# Mutating a minibinder against a helix-turn-helix protein

The target is a helix-turn-helix domain-containing protein from Actinomycetes.

Target sequence: MTRSNARRVVIGSMTIEDVMADLGIARSTFYEWRAKNRAPRCRRLPNGKIRVRIADYESWLDSLSEEAA

Starting binder sequence: SYMARAMAGESPGEKEARMERVRKKLRKQAEAYFRKNGIEPTPQLMADIMAIIFNDPKLLSAHFQSVEQGDDDQTNPLLAKAKHKLIKKMAAAQ

In silico complex, binder last:
């Protein structure tokens, strides 16, 4: 059991790079989606870095299937 | 659209064949998605992910529409959703 795994569980957030990798998309595609309001909610930390809470990412994923019908 | 196919009187055999074509396309798209994520698409992984999709009516409907429209921008996020459901299912099991 590694220290990084335990820390990740406690934090429960993703970088934009983590989201891009999980989706299998380019950075330009992700920012295009953000401009169109088709991306997960992001939050800015006090140090200026952007994070995506896992709960918000999963909520966004859930919303995708509601648009199919 | 589905309406045009219903009006044309698609036979049970034709419907089954169309469903199989969509299933094959979705499997290929899922394999590509996993490889892009650095995950080997083993036969067991593919069976598991297809079961997640086909046992969730809203997810199946979304995937069916995405495949028929050829919308790659919509396909990858839907596959990510299916992957996350599988991970949660596996975590809950042990």
């Amino acid at each position: 059991m590694t220290r990084s795994n335990a820390r990740r569980v406690v934090i429960g957030s993703m970088t934009i790079e983590d989201v891009m990798a999980d989706l299998g998309i380019a950075r330009s595609t992700f920012y295009e989606w953000r401009a169109k309001n088709r991306a997960p909610r992001c939050r800015r930390l006090p140090n200026g870095k952007i994070r995506v809470r896992i709960a918000d990412y999963e909520s966004w994923l859930d919303s995708l299937s509601e648009e199919a019908a | 659209s589905y309406m045009a196919r219903a009006m044309a009187g698609e036979s049970p055999g034709e419907k089954e064949a169309r469903m199989e074509r969509v299933r094959k396309k979705l499997r290929k798209q899922a394999e590509a998605y996993f490889r892009k994520n650095g995950i080997e698409p083993t036969p067991q992984l593919m069976a598991d992910i297809m079961a997640i999709i086909f046992n969730d009516p809203k997810l199946l409907s979304a995937h069916f529409q995405s495949v028929e429209q050829g919308d790659d921008d919509q396909t990858n996020p839907l596959l990510a959703k299916a992957k996350h459901k599988l991970i949660k299912k596996m975590a809950a099991a042990q």

Every structure and binding outcome here is a computer prediction, not a measurement.

1. With the starting binder as the reference, does mutating Ser61 to Ala, Asn76 to Arg, Leu78 to Phe and Lys81 to Arg strengthen, weaken or preserve binding? It weakens it greatly, by this estimate, leaving no reliable pose. In the reference, Ser61 has no steady contact, but the other three engage the target from helix 5. Asn76 hydrogen-bonds to the target's backbone at Leu23 and Gly24, Leu78 rests on its Leu64, and Lys81 reaches its Leu61, Asp62 and Ser65. Larger side chains may crowd these sites.

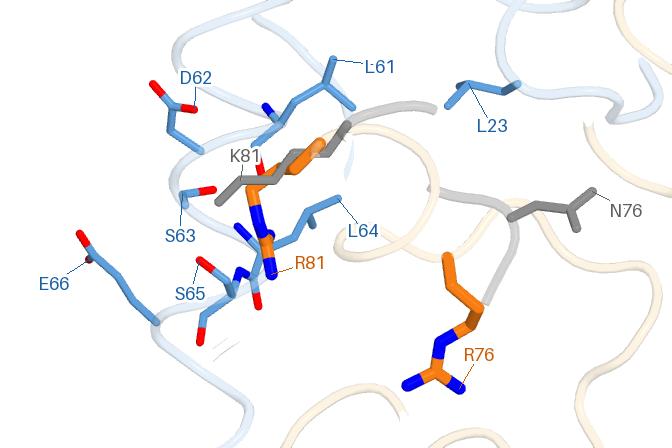
Lys81 to Arg and Asn76 to Arg, laid onto the reference pose near target Leu23 and Leu61 to Glu66, with old side chains gray, new ones orange and target residues blue. The close-ups each come from a single predicted structure, whose polar contacts are dashed; the text goes by what most predictions agree on, which may be fewer bonds.

2. Should we expect Lys36 to Gln and Asn37 to Tyr to leave binding intact, or change it? Change it, much for the worse, the prediction says. In the reference, Lys36 on binder helix 2 lies against target Gly24 and hydrogen-bonds to its backbone, while Asn37 grazes the same stretch. Glutamine may fall short, or tyrosine may be too bulky.

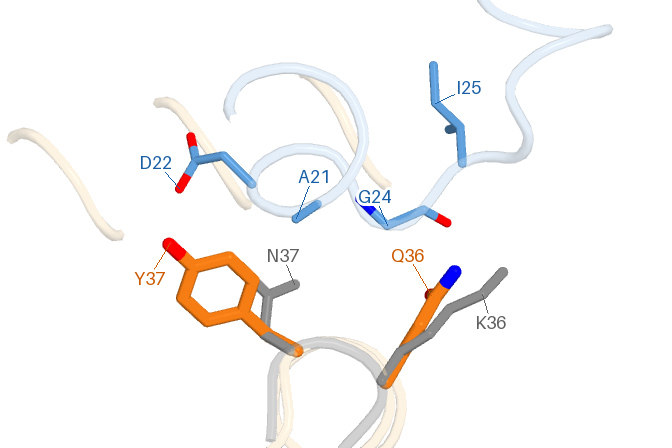
Lys36 to Gln and Asn37 to Tyr, overlaid near target Ala21, Asp22 and Gly24.

3. Would a variant with Tyr33 to Ser, Lys36 to Gln, Lys81 to Gln and Lys88 to Arg bind less well than the reference? Yes, far less well, as modelled. All four original residues contact the target, including Tyr33 on helix 2, which hydrogen-bonds to the backbone of target Asp22 and leans on Leu23. Serine is probably too short for either job, though the blame cannot be divided.

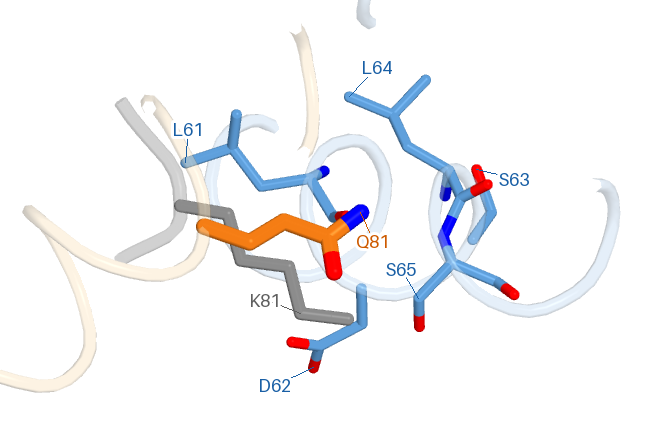
Lys81 to Gln, overlaid near target Leu61 to Ser65.

4. Are Gln65 to Tyr and Pro77 to Glu a help, a hindrance or neither? A large predicted hindrance. Gln65 on helix 4 only brushes target Glu67, but Pro77 on helix 5 sits among the target's Leu23, Trp33, Trp60 and Leu64. Burying a charge in that hydrophobic patch is the likelier problem.

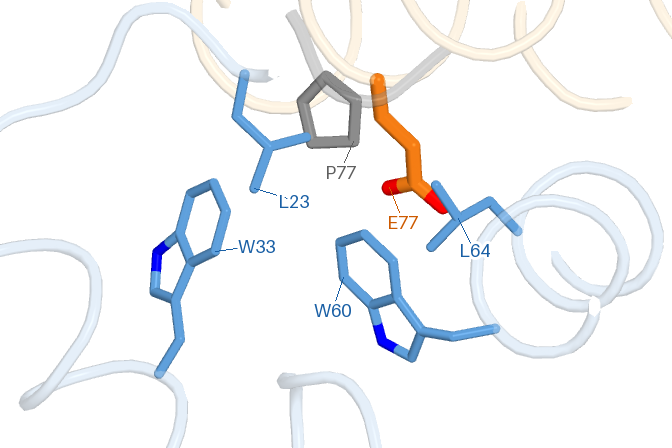
Pro77 to Glu, overlaid among target Leu23, Trp33, Trp60 and Leu64.

5. Is binding lost with Asp73 to Gly and Lys88 to Arg? Yes, predicted binding declines steeply. On binder helix 5, Asp73 hardly meets target Trp33, and Lys88 forms a salt bridge with target Glu58. Arginine keeps the charge, so the contacts offer no clear explanation, although glycine may loosen the helix.

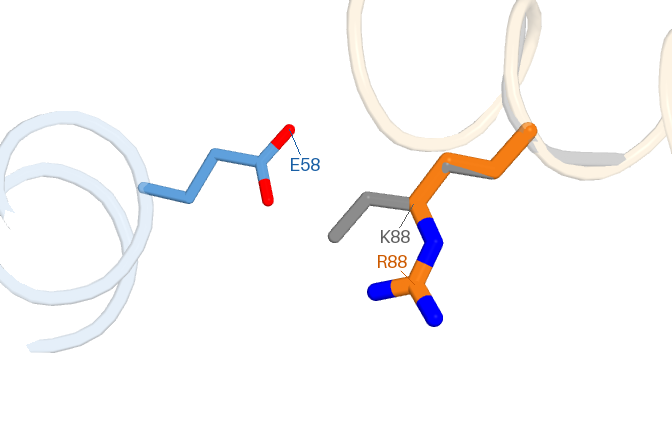
Lys88 to Arg, overlaid beside target Glu58.

6. True or false: a variant with Ala62 to Glu, Ala80 to Val and Lys88 to Arg binds less tightly than the reference. True, far less tightly in the model. The binder's Ala62 touches target Ser65, so a glutamate there could be repelled by nearby Glu66 and Glu67. Ala80 faces target Leu23, Tyr57 and Leu61, where branched valine may fit poorly.

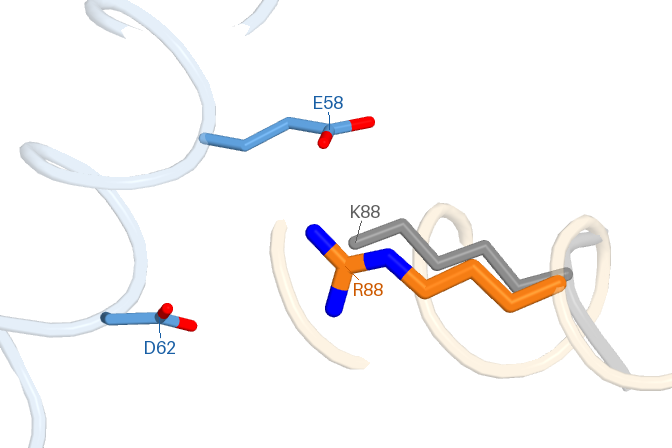
Lys88 to Arg, overlaid near target Glu58 and Asp62.

7. Do Lys36 to Glu, Ala62 to Met, Pro77 to Leu and Lys88 to Arg strengthen, weaken or preserve binding? They weaken it, by this estimate, though less drastically than the earlier variants. The pose is again uncertain. Glutamate cannot donate lysine's hydrogen bond to the target's Gly24 backbone. Leucine suits the hydrophobic patch around binder position 77 chemically, but may be too large.

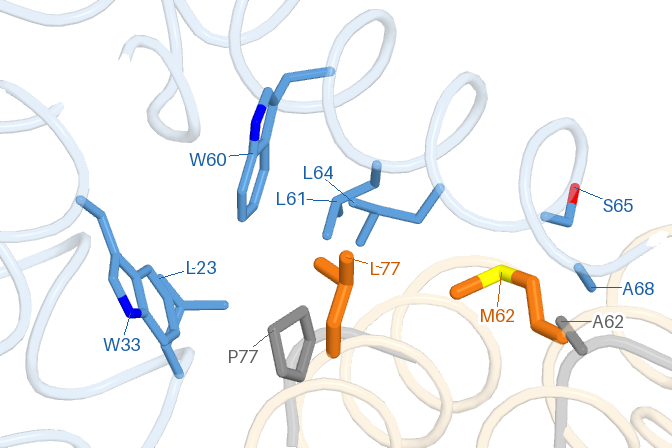
Pro77 to Leu and Ala62 to Met, overlaid near target Leu23, Trp33, Leu64 and Ser65.

8. Will Lys36 to Leu, Lys58 to Asn, Ala62 to His and Asp73 to Val leave binding intact, or change it? The forecast is a large change for the worse. The binder's Lys58 and Asp73 make only glancing contacts in the reference, and Ala62 meets just Ser65 on the target. The most evident cost is at position 36, where leucine's side chain cannot hydrogen-bond to target Gly24.

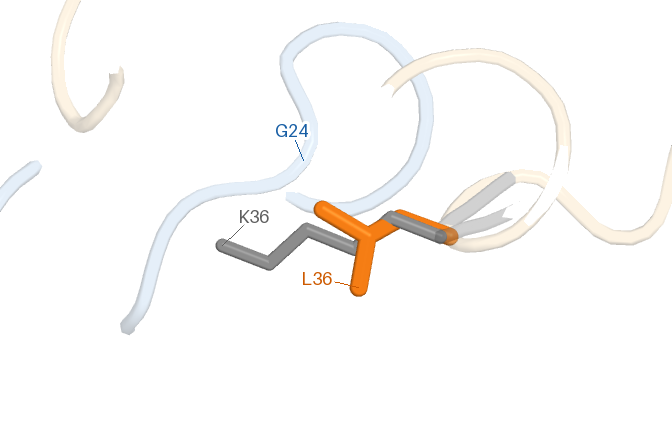
Lys36 to Leu, overlaid beside target Gly24.

9. Would Tyr33 to His, Gln65 to Met and Lys83 to Val make the binder hold less well? Yes, much less well, according to the prediction. Target Asp22 is held twice by these residues, through its backbone by Tyr33 and through a salt bridge by Lys83 on helix 5. Histidine is shorter than tyrosine and valine is uncharged, so both links may go.

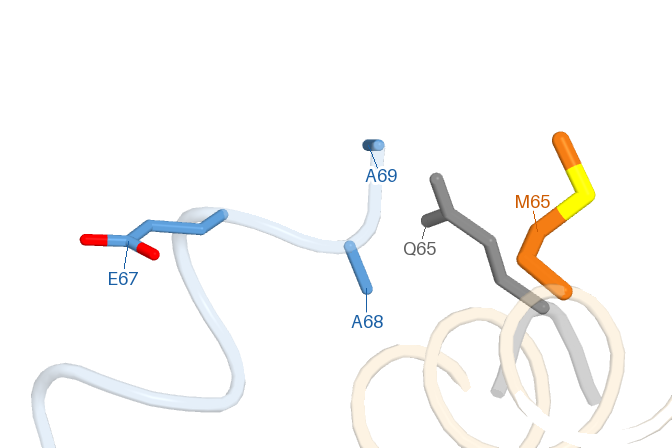
Gln65 to Met, overlaid near target Glu67, Ala68 and Ala69.

10. What is the verdict on Asp73 to Gly, Asn76 to Asp, Ala80 to Met and Lys83 to Arg: help, hindrance or neither? A major hindrance to computed binding. Aspartate lacks the amide that lets binder Asn76 donate hydrogen bonds to the target's backbone. Methionine may also overfill the space at position 80, while arginine at 83 could in principle still pair with target Asp22.

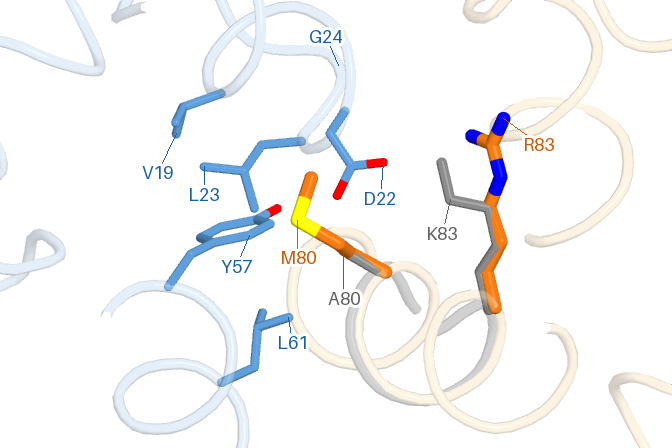
Lys83 to Arg and Ala80 to Met, overlaid near target Asp22, Leu23, Tyr57 and Leu61.

11. Is binding lost with Gln69 to Glu and Asp73 to Asn? No, it is predicted to improve, and this variant becomes the reference, carrying both mutations forward. Binder position 69 has no steady contact before or after. Asn73 now rests on target Thr29, whereas aspartate only skimmed Trp33. A neutral amide may sit more easily beside this largely nonpolar surface. The gain comes despite small losses, including binder Asn76's hydrogen bond to target Leu23.

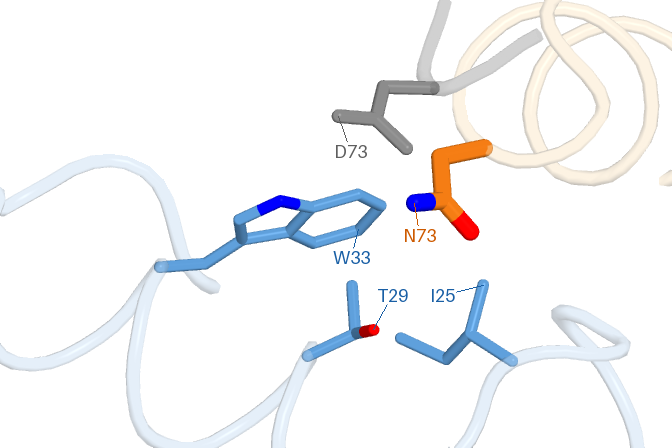
Asp73 to Asn beside target Ile25, Thr29 and Trp33.

12. True or false: Asn76 to Ser with Leu78 to Trp binds less tightly than the reference. True, by a wide predicted margin, with no dependable pose. The binder's Asn76 still hydrogen-bonds to target Gly24 in the reference, and serine may not reach it. Leu78 only lightly touches target Leu64 and Ser65, but tryptophan needs much more room.

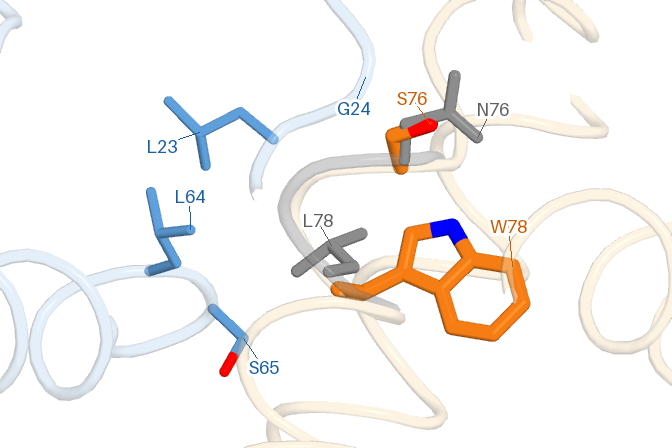
Asn76 to Ser and Leu78 to Trp, overlaid near target Leu23, Gly24, Leu64 and Ser65.

13. Do Leu78 to Gln, Ala80 to His, Lys83 to Tyr and His84 to Ile strengthen, weaken or preserve binding? They weaken it sharply, by this estimate. His84 on binder helix 5 hydrogen-bonds to target Asp22 and lies against Tyr57 and Leu61. Isoleucine cannot make that bond, and tyrosine cannot replace Lys83's salt bridge, so Asp22 presumably loses two partners. Histidine at 80 may also crowd target Leu23.

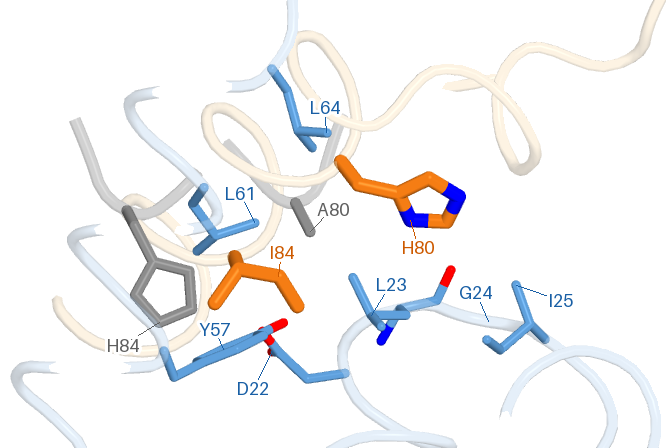
His84 to Ile and Ala80 to His, overlaid near target Asp22, Leu23, Tyr57 and Leu61.

14. Should we expect Tyr2 to Phe, Pro77 to Ala and Lys81 to Leu to leave binding intact, or change it? Change it, much for the better in the model, and all three enter the reference. Binder position 2 has no steady contact either way. Ala77 keeps target Trp33 but gives up Leu23 and Ile25, while binder Asn73 gains contact with Ile25 and Trp33. Leu81 stays against target Leu61 and Asp62, shedding lysine's hydrogen bonds and its salt bridge to Glu66. Alanine may steady the helix and leucine may suit Leu61 better, enough to outweigh the lost contacts, but neither is tested alone.

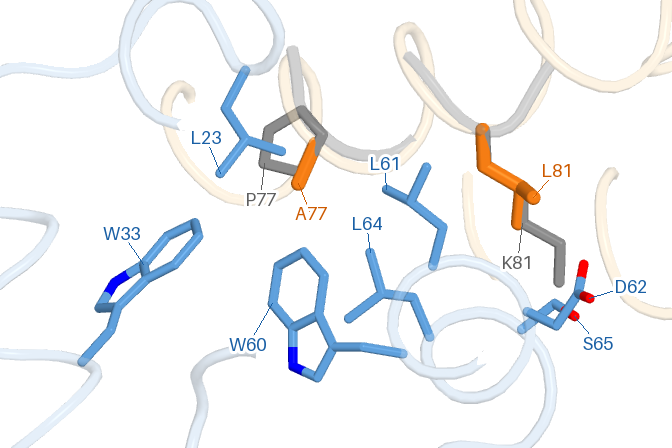
Lys81 to Leu and Pro77 to Ala, near target Trp33, Leu61 and Asp62.

15. Would a variant with Leu78 to Val and Lys88 to His bind less well than the reference? Yes, far less well, as computed, and the pose shifts. The shorter Val78 loses target Leu64. His88 touches target Val10 and hydrogen-bonds to Glu58, but the salt bridge is gone. Elsewhere, binder Lys36 lets go of target Gly24 and Asn73 leaves Thr29. New hydrogen bonds to the target's Asp22 and Leu23 apparently do not compensate.

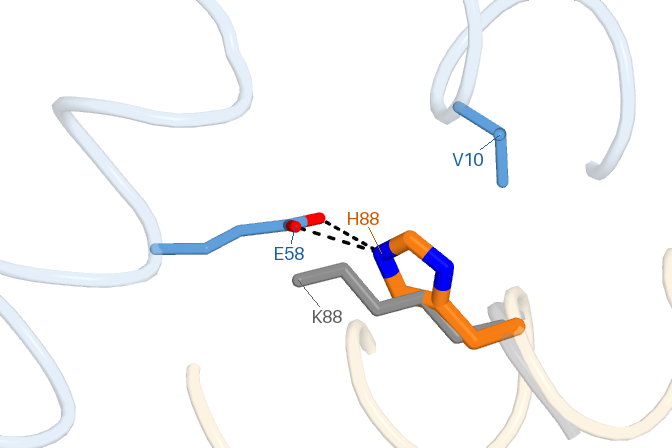
Lys88 to His beside target Val10 and Glu58, with the old binder laid onto the new pose.

16. Are Leu78 to Ile, Ala80 to Gln and Lys83 to Met a help, a hindrance or neither? A severe hindrance, the model suggests, and no pose is trustworthy. Methionine cannot keep the salt bridge to target Asp22, and glutamine puts a larger, polar group where alanine meets target Leu23. Isoleucine's different branching could also disturb the contact with target Leu64.

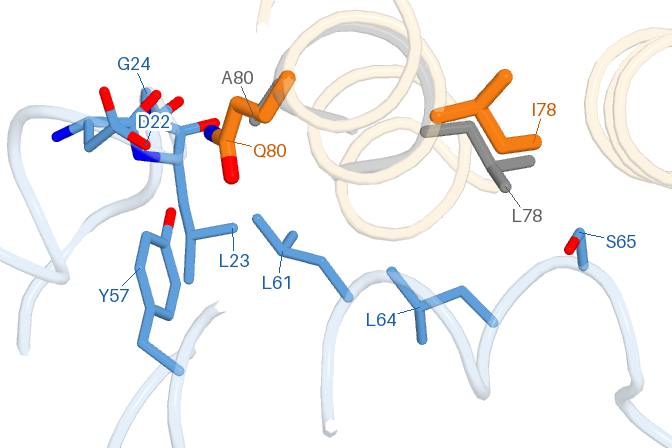
Ala80 to Gln and Leu78 to Ile, overlaid near target Leu23, Leu61 and Leu64.

17. Is binding lost with Glu10 to Met, Glu16 to Arg, Pro43 to Glu and Ala62 to Arg? No, predicted binding rises, and all four are kept. The first three positions have no steady target contact before or after. On helix 4, Ala62 only grazes the target, whereas Arg62 hydrogen-bonds to its Leu64 backbone and lies along Ser65 and Glu67. The binder's Phe2 backbone and Arg5 also engage Glu67. A long, positive side chain plausibly suits this acidic tail, though the other mutations may contribute.

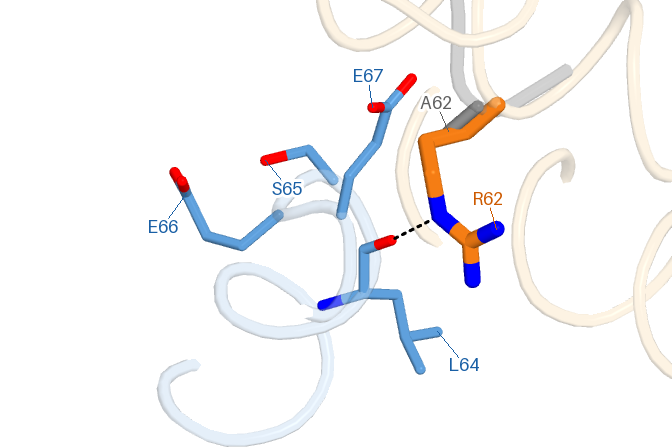
Ala62 to Arg beside target Leu64, Ser65, Glu66 and Glu67.

This last variant is the best overall, with a confidently modelled interface and far better predicted binding than the start.

Final binder sequence: SFMARAMAGMSPGEKRARMERVRKKLRKQAEAYFRKNGIEPTEQLMADIMAIIFNDPKLLSRHFQSVEEGDDNQTNALLALAKHKLIKKMAAAQ

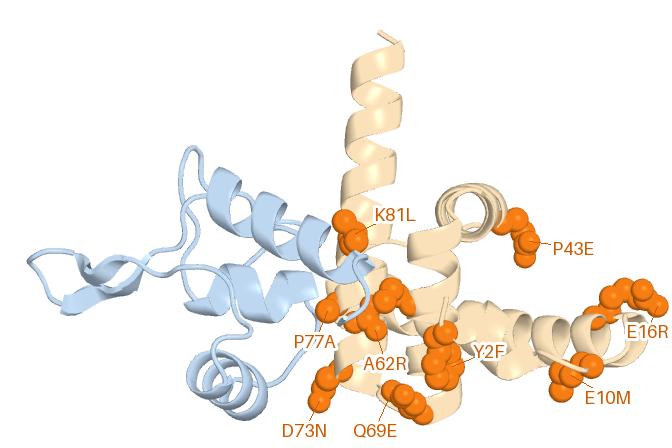
The whole final complex, with the target pale blue, the binder pale orange and side chains that differ from the start as orange spheres.

The predictions favor a binder whose helix 5 covers the target's hydrophobic patch with modestly sized side chains: neutral Asn73 against Ile25, Thr29 and Trp33, Ala77 on Trp33, Leu78 on Leu64, Ala80 on Leu23 and Leu81 on Leu61. Around that patch they favor hydrogen-bond donors, with binder Tyr33, Lys36, Asn37 and Asn76 meeting the target's backbone from Ala21 to Gly24. The target's acids call for positive or donating partners: Lys83 and His84 for Asp22, Lys88 for Glu58, and Arg5, Lys58, Ser61 and Arg62 for the tail at Glu66 and Glu67.

The predictions disfavor variants with acids at binder positions 36, 62, 76 or 77, anything larger than alanine at 80, or replacements for Tyr33, Lys36, Asn76, Leu78, Lys83, His84 or Lys88, even conservative ones. Because every variant combines mutations, these preferences for single positions remain inferences.